Designing a nanobody against a DUF6894 domain protein

The target, a DUF6894 domain-containing protein from Alphaproteobacteria: MPRFFFNVHDGSEHPDAEGTELPDIAAARAYAVRYFGDLLRGDPCAFWNGEEWKMEVTDEAGLLLFSLHFHGVDSPALAPHGPTILI

The starting nanobody: QVQLVESGGGLVQVGGSLRLSCVVSGSVSDSSIMGWYRQAPGKRREMVADIISEDDIVYAGSVKGRFTISRDNAKKTSYLQMNNVKPEDTGVYYCRLNRLHHYWGQGTQVTVSS

Predicted complex (target, then binder):
């Protein structure tokens, strides 16, 4: 069963040293979405500190298979008054 | 800190059944991916079952059809129902929680005797 490594970058590096065995790439994609969503739900205020959050998924050889990226973008409507802390 | 406590291990005869439990305590709540792993003597730790979502559960091929993983989010507990156990199922069974780090319990020994 292939092993996938879900490396997280949320302003800090969180390499996945152990990985997770999953049957195929489709399962790895589903795992990645659920895992990334879980992380975002757990710390919603930290997200808006301006860091791009990403998850880079590799195989056992370290080959990048796919990545997820998540960032917020303020509209110009917020710029003249500075950032509004919504959460 | 997050703690995982496995229970339910022990001696079981070939073809028998055993149910393992893993209780999560600490500040990490119901949001994390949980699974069960095992390690036999002289082998690396291998995946037994993972709950990715309510409808997306992964089993190792060697346990598919015999083992069932479930969880109770209200009790922060994961279960592994082991049916029709075989000698190759002998090992230390670990509960795992993956949230930026892999959190592991201390493990519970399962010994299958003939």
């Amino acid at each position: 069963m292939p092993r996938f490594f879900f490396n997280v970058h949320d302003g800090s590096e969180h390499p996945d040293a152990e990985g997770t065995e999953l049957p195929d790439i489709a399962a790895a994609r589903a795992y990645a979405v659920r895992y990334f969503g879980d992380l975002l739900r757990g710390d919603p205020c930290a997200f808006w500190n301006g860091e791009e959050w990403k998850m880079e998924v590799t195989d056992e050889a370290g080959l990048l298979l796919f990545s997820l990226h998540f960032h917020g973008v303020d509209s110009p409507a917020l710029a003249p008054h500075g950032p509004t802390i919504l959460i | 800190q997050v703690q995982l406590v496995e229970s339910g291990g022990g001696l079981v005869q070939v073809g028998g059944s055993l149910r393992l439990s893993c209780v999560v305590s600490g500040s990490v709540s119901d949001s994390s991916i949980m699974g069960w792993y095992r390690q036999a003597p002289g082998k690396r730790r291998e995946m037994v079952a993972d709950i990715i979502s309510e409808d997306d559960i992964v089993y190792a091929g060697s346990v598919k059809g015999r083992f069932t993983i479930s969880r109770d989010n209200a009790k922060k507990t994961s279960y592994l129902q082991m049916n029709n156990v075989k000698p190759e199922d002998t090992g230390v069974y670990y509960c795992r929680l993956n949230r930026l780090h892999h959190y592991w319990g201390q493990g519970t020994q399962v010994t299958v005797s003939s």

The site centered on a helical stretch of the target bearing A27, A30, Y31, R34, Y35, D38, L39 and R41, a mix of hydrophobic, aromatic and charged side chains. Beside it lay strand residue V8 and loop residues including H14 and the acidic D16, E18 and E21.

All structures and outcomes here were computed, and no affinity was measured. Residues are numbered sequentially along each chain, not by an antibody scheme. Each design was built on, and compared with, the best so far, called the working design. At first that was the starting nanobody, which could not be placed reliably on the target.

The first design changed N to T at position 98, in CDR3, and left predicted affinity about the same. Neither version had a dependable binding mode, and the mutation was not kept.

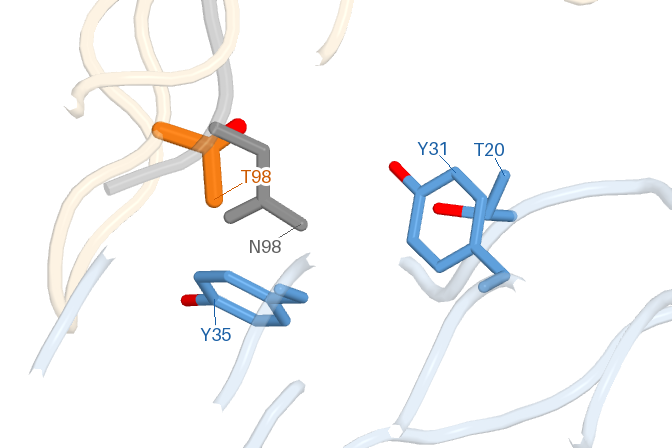
N to T at position 98 near target T20, Y31 and Y35, with the old side chain gray, the new one orange and target residues blue. Here and below, any dashes link polar atoms that lie close in one sampled model; only those that persist from model to model count as bonds in the text.

Three mutations came next: S to T at position 31 in CDR1, and R to K at position 99 and H to K at position 102 in CDR3. Together they were predicted to improve binding, and a defined complex emerged. Binder T31 hydrogen-bonded to target D38 and R41, the backbone of K99 bonded to target Y35, and K102 formed a salt bridge with target D16. Lysine, more reliably charged than histidine, suits an acidic loop, though no single mutation could take the credit. This became the working design.

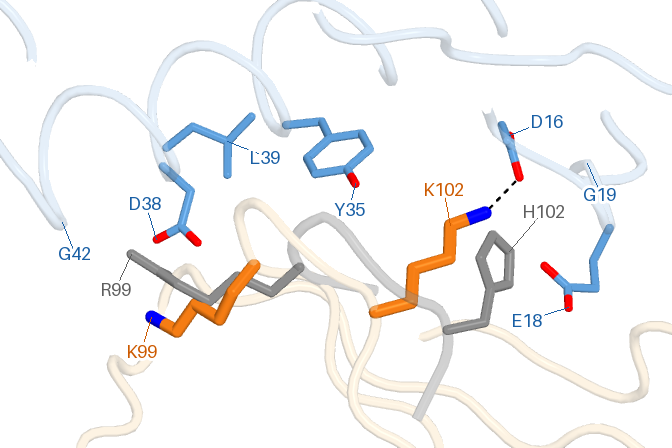
H to K at position 102 and R to K at position 99, with target D16, E18, Y35 and D38.

N to Q at position 98 with K to P at position 102 was disfavored by the calculation. Binder N98 had hydrogen-bonded to target Y31 and rested against Y35, but the variant's placement was uncertain. Proline cannot replace lysine's salt bridge to target D16, which may have been the cost.

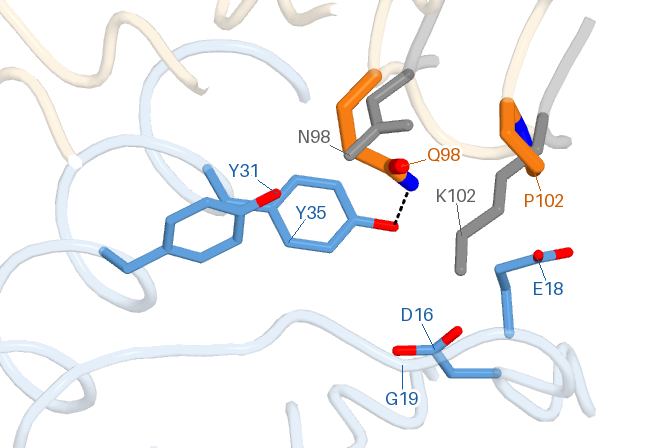
N to Q at position 98 and K to P at position 102, with target D16, E18, Y31 and Y35.

Changing S to R at position 29, in CDR1, decreased predicted affinity and left the binding mode unresolved. The small serine had hydrogen-bonded to target D38 and R41. Arginine probably brought too much bulk and positive charge close to the target's R41.

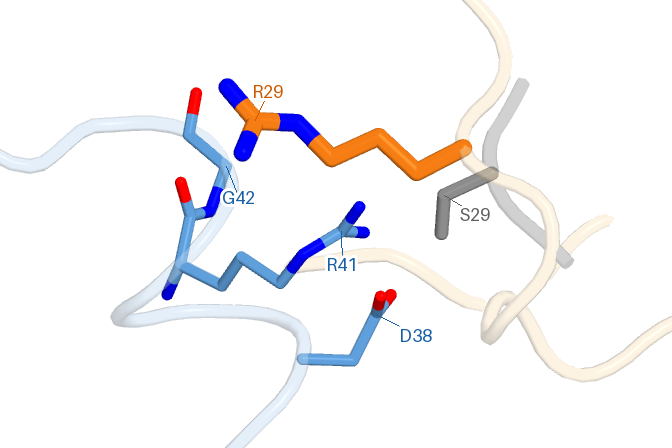
S to R at position 29, laid onto the earlier pose beside target D38 and R41.

R to W at position 96 with K to R at position 102 was predicted to destabilize the complex greatly. Binder R96, in CDR3, had only grazed target G19, T20 and Y31, while K102 held the bridge to target D16. No reliable complex remained. Tryptophan may have been too bulky, or arginine's shape may have fitted poorly despite retaining the charge.

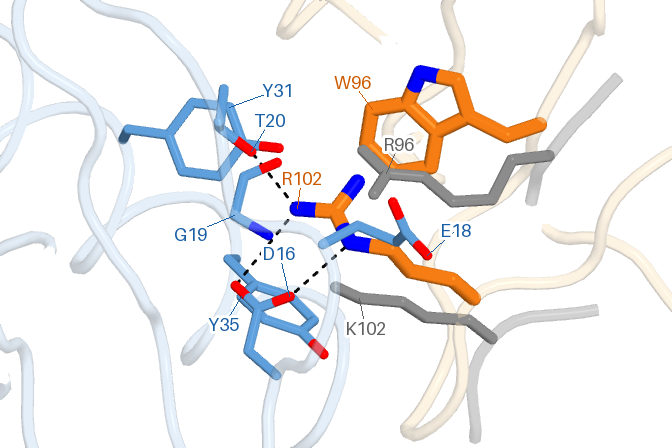
R to W at position 96 and K to R at position 102, with target D16, G19, T20 and Y31.

Another design combined T to N at position 31, D to S at position 50 in CDR2, and R to Q at position 96. It was expected to hurt badly, and could not be positioned with confidence. Threonine's hydrogen bonds to target D38 and R41 and aspartate's to target Y31 were both at stake, so the blame could not be assigned.

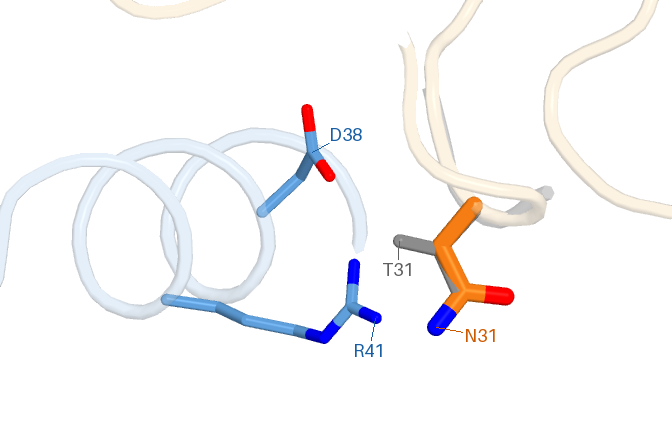
T to N at position 31, laid onto the earlier pose beside target D38 and R41.

On its own, N to Q at position 98 sharply increased predicted affinity. Asparagine had bonded to one target tyrosine and leaned on the other; glutamine did both with each of Y31 and Y35, presumably thanks to its extra methylene. Binder I33 also gained contact with target R34, and framework M47 with target M1, while a few other contacts lapsed. This became the working design, and it pointed to proline as the problem in the earlier pairing.

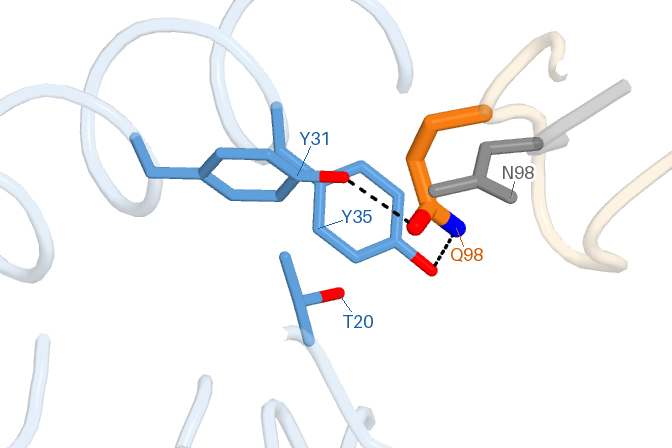
N to Q at position 98, with target T20, Y31 and Y35.

The calculation strongly disfavored S to A at position 32 together with K to R at position 99, and gave no trustworthy structure. Alanine lacks the hydroxyl that CDR1's S32 had offered target D38. Binder K99 had bonded to target Y35 through its backbone, so the contacts suggested no clear cost for arginine.

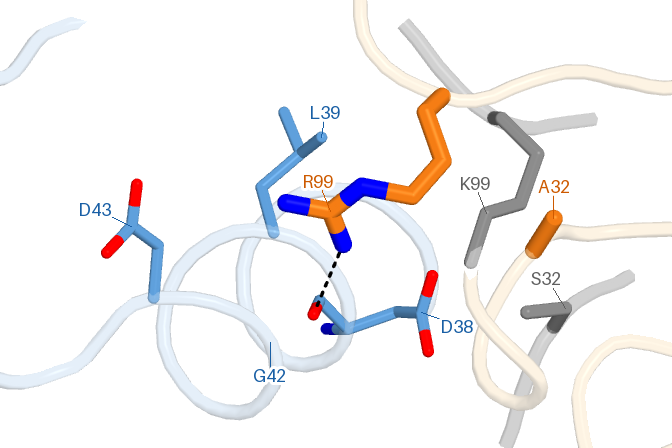
S to A at position 32 and K to R at position 99, with target D38 and L39.

L to G at position 100, in CDR3, was predicted to impair binding severely. Leucine had nestled against target V8, H14 and L39, and without it the nanobody had no settled position. Glycine probably left that largely hydrophobic patch uncovered and loosened the loop.

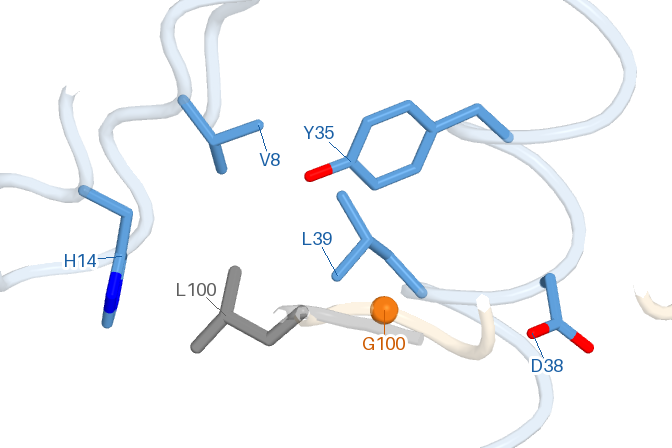
L to G at position 100, with target V8, H14 and L39.

With E to P at position 54 and K to R at position 99, predicted affinity fell steeply. Binder E54, in CDR2, had made no lasting target contact, and the variant's placement was unclear. Arginine at 99 had now appeared in two heavily disfavored designs, making it a suspect, though it was never tested alone.

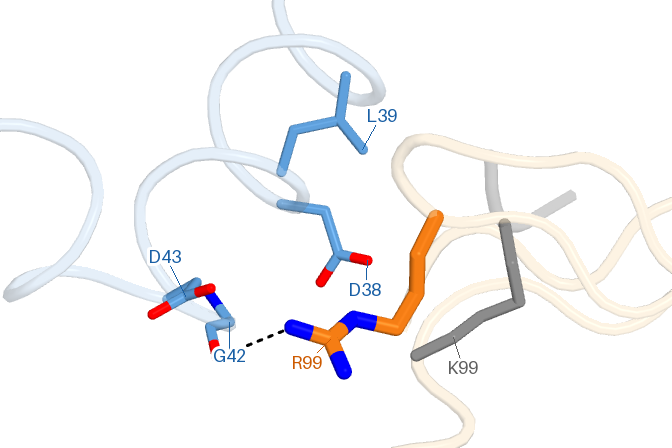
K to R at position 99, with target D38, L39, G42 and D43.

Shortening I to V at position 52, in CDR2, was expected to hurt. Isoleucine had lain against target A30, Y31 and R34, with a backbone hydrogen bond to R34; valine only touched R34. Binder D56 gained a salt bridge to that arginine, apparently too little to repay the lost hydrophobic contact.

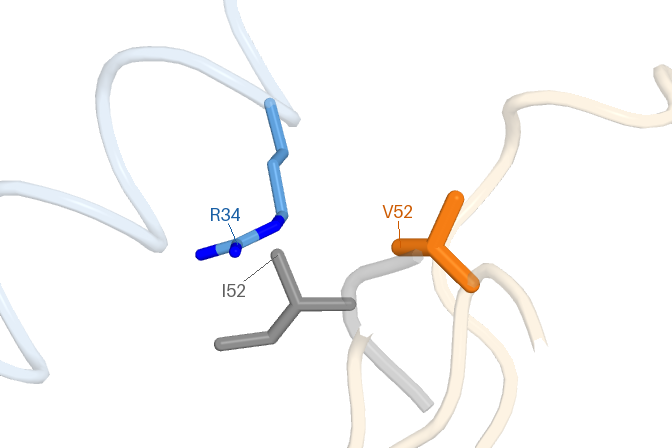
I to V at position 52 beside target R34, with the old binder laid onto the new pose.

Next door, S to E at position 53 was predicted to destabilize the complex. Glutamate kept serine's contact with target R34 and added a salt bridge, but binder S29 lost its hydrogen bond to target R41. An exposed charge pair may have gained too little to offset the disturbance.

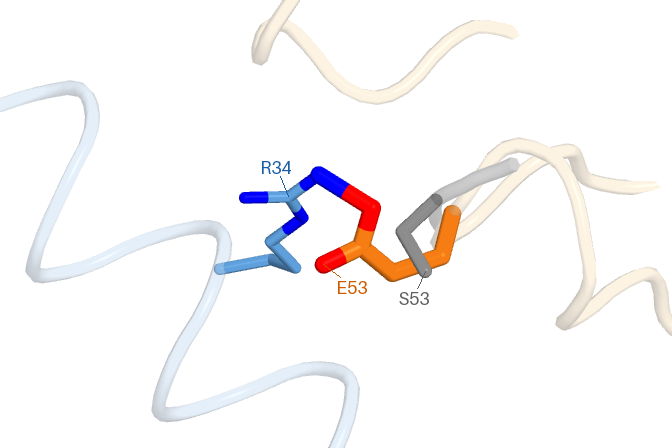
S to E at position 53, with target R34.

T to S at position 31, I to P at position 33 and K to H at position 102 together caused a large decrease in predicted affinity, with no dependable structure. Binder T31 had fitted against target R34, D38 and R41, I33 against target Y31, R34 and Y35, and K102 against target D16 and E18. Losing a methyl group, a hydrophobic branch or a firm charge could each have mattered.

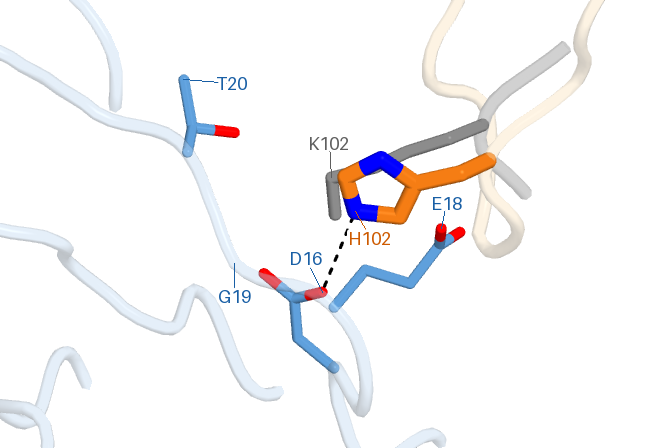
K to H at position 102, with target D16, E18, G19 and T20.

T to Y at position 31, K to N at position 99 and K to L at position 102 were predicted to impair binding greatly. The binding mode again became uncertain. Tyrosine may have crowded threonine's place by target D38 and R41, and leucine could not pair with target D16, but the effects were inseparable.

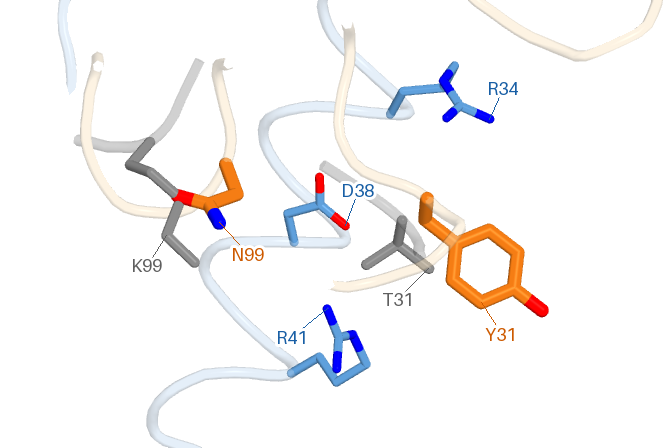
T to Y at position 31 and K to N at position 99, with target R34, D38 and R41.

S to L at position 53 with D to N at position 56 was strongly disfavored and could not be placed reliably. Serine had touched target R34, and aspartate had just brushed target A30. Such modest contacts did not explain so large a change.

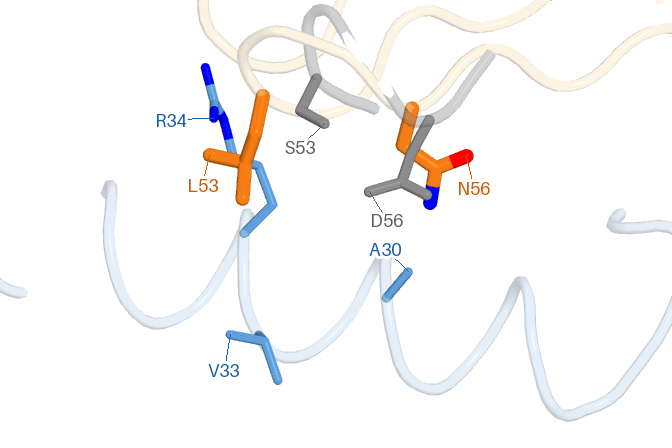
S to L at position 53 and D to N at position 56, laid onto the earlier pose near target A30, V33 and R34.

D to M at position 50 was predicted to stabilize the complex. By then aspartate only skimmed target T20, E21 and L22, whereas methionine settled against target L22 and Y31. Replacing a negative charge near E21 with a flexible hydrophobic chain plausibly outweighed the costs: binder S29 and T31 lost hydrogen bonds to target D38, I52 lost its bond to target R34, and binder R71 drew near that like charge. This became the working design.

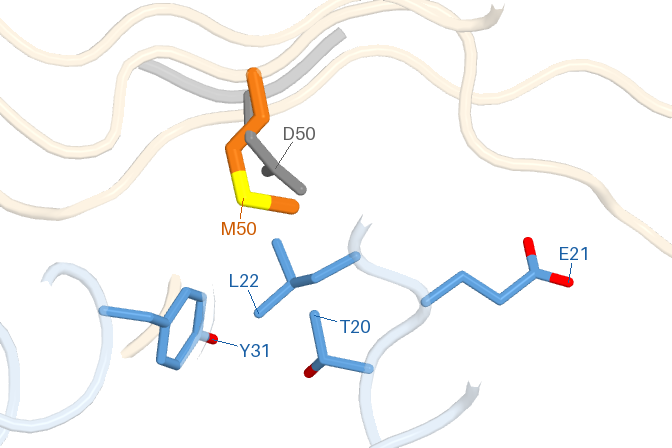
D to M at position 50, with target T20, E21, L22 and Y31.

L to G at position 100, tried in this new background, decreased predicted affinity. This time the complex stayed defined. Glycine's backbone bonded to target Y35 and binder I52 regained its bond to target R34, but Q98 and K99 lost theirs to Y35. Leucine's contacts with target V8, H14 and L39 were gone, again suggesting that this patch needs a side chain.

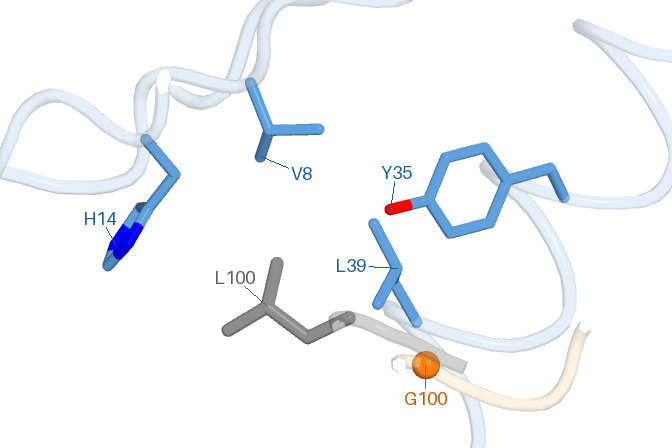
L to G at position 100, with target V8, H14, Y35 and L39.

I to N at position 52 was expected to hurt considerably, leaving no clear binding mode. Isoleucine had covered target A30 and Y31. Asparagine is similar in size but polar, so taken with valine, it suggested that both reach and hydrophobicity mattered.

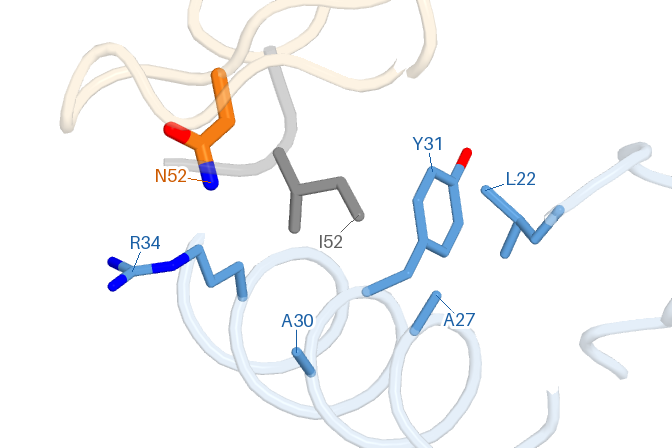
I to N at position 52, with target A27, A30, Y31 and R34.

E to P at position 54 with D to S at position 55 was favored by the calculation. Neither acid had held a steady contact; proline only grazed target R34, and serine made no lasting contact. However, binder S29 and T31 recovered their hydrogen bonds to target D38, T31 gained contact with target R34, and binder R71 no longer sat close to it. A reshaped CDR2 may have reseated the nanobody, though neither mutation was isolated. Both were kept.

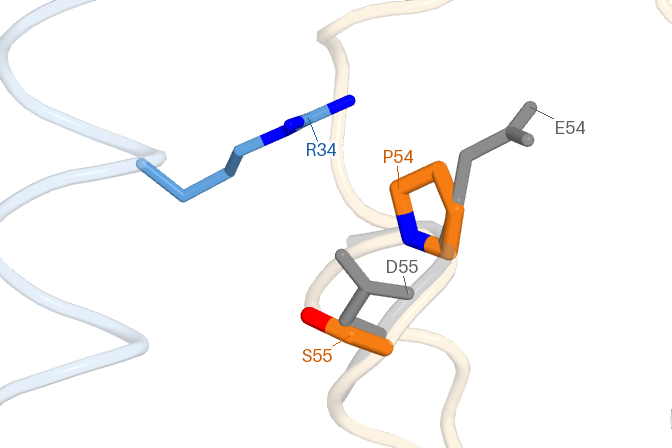
E to P at position 54 and D to S at position 55, with target R34.

That design was the best overall, with a confidently modelled interface and far better predicted binding than the start. It carried the new residues T31, M50, P54, S55, Q98, K99 and K102.

Its sequence: QVQLVESGGGLVQVGGSLRLSCVVSGSVSDTSIMGWYRQAPGKRREMVAMIISPSDIVYAGSVKGRFTISRDNAKKTSYLQMNNVKPEDTGVYYCRLQKLHKYWGQGTQVTVSS

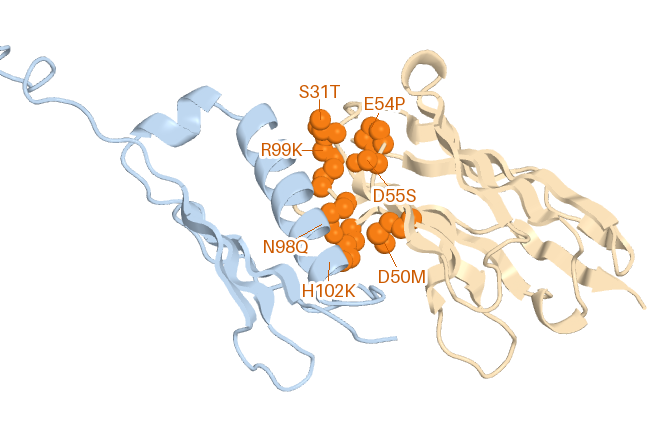
The final complex, with the target pale blue, the binder pale orange and side chains that differ from the start as orange spheres.

The predictions favor a binder that surrounds the target's Y31 and Y35. The clearest support is for glutamine at position 98 to bond with both rings, methionine at 50 against target L22 and Y31, isoleucine at 52 against target A27, A30 and Y31, and leucine at 100 over target V8, H14 and L39. Binder I33 also lies against the tyrosines, and R96 bonds to target T20 and Y31. At the edges, the favored design offers small polar S29, T31 and S32 to target D38, D30 to target R41, and K102 to target D16, although most of these were tested only in combination, or not at all.

The calculations argue against shrinking the hydrophobic residues at 52 and 100, making 52 polar, or putting arginine at 29, and more tentatively against arginine at 99 or replacing lysine at 102. Nor did they reward new salt bridges to target R34 when existing contacts were lost in exchange.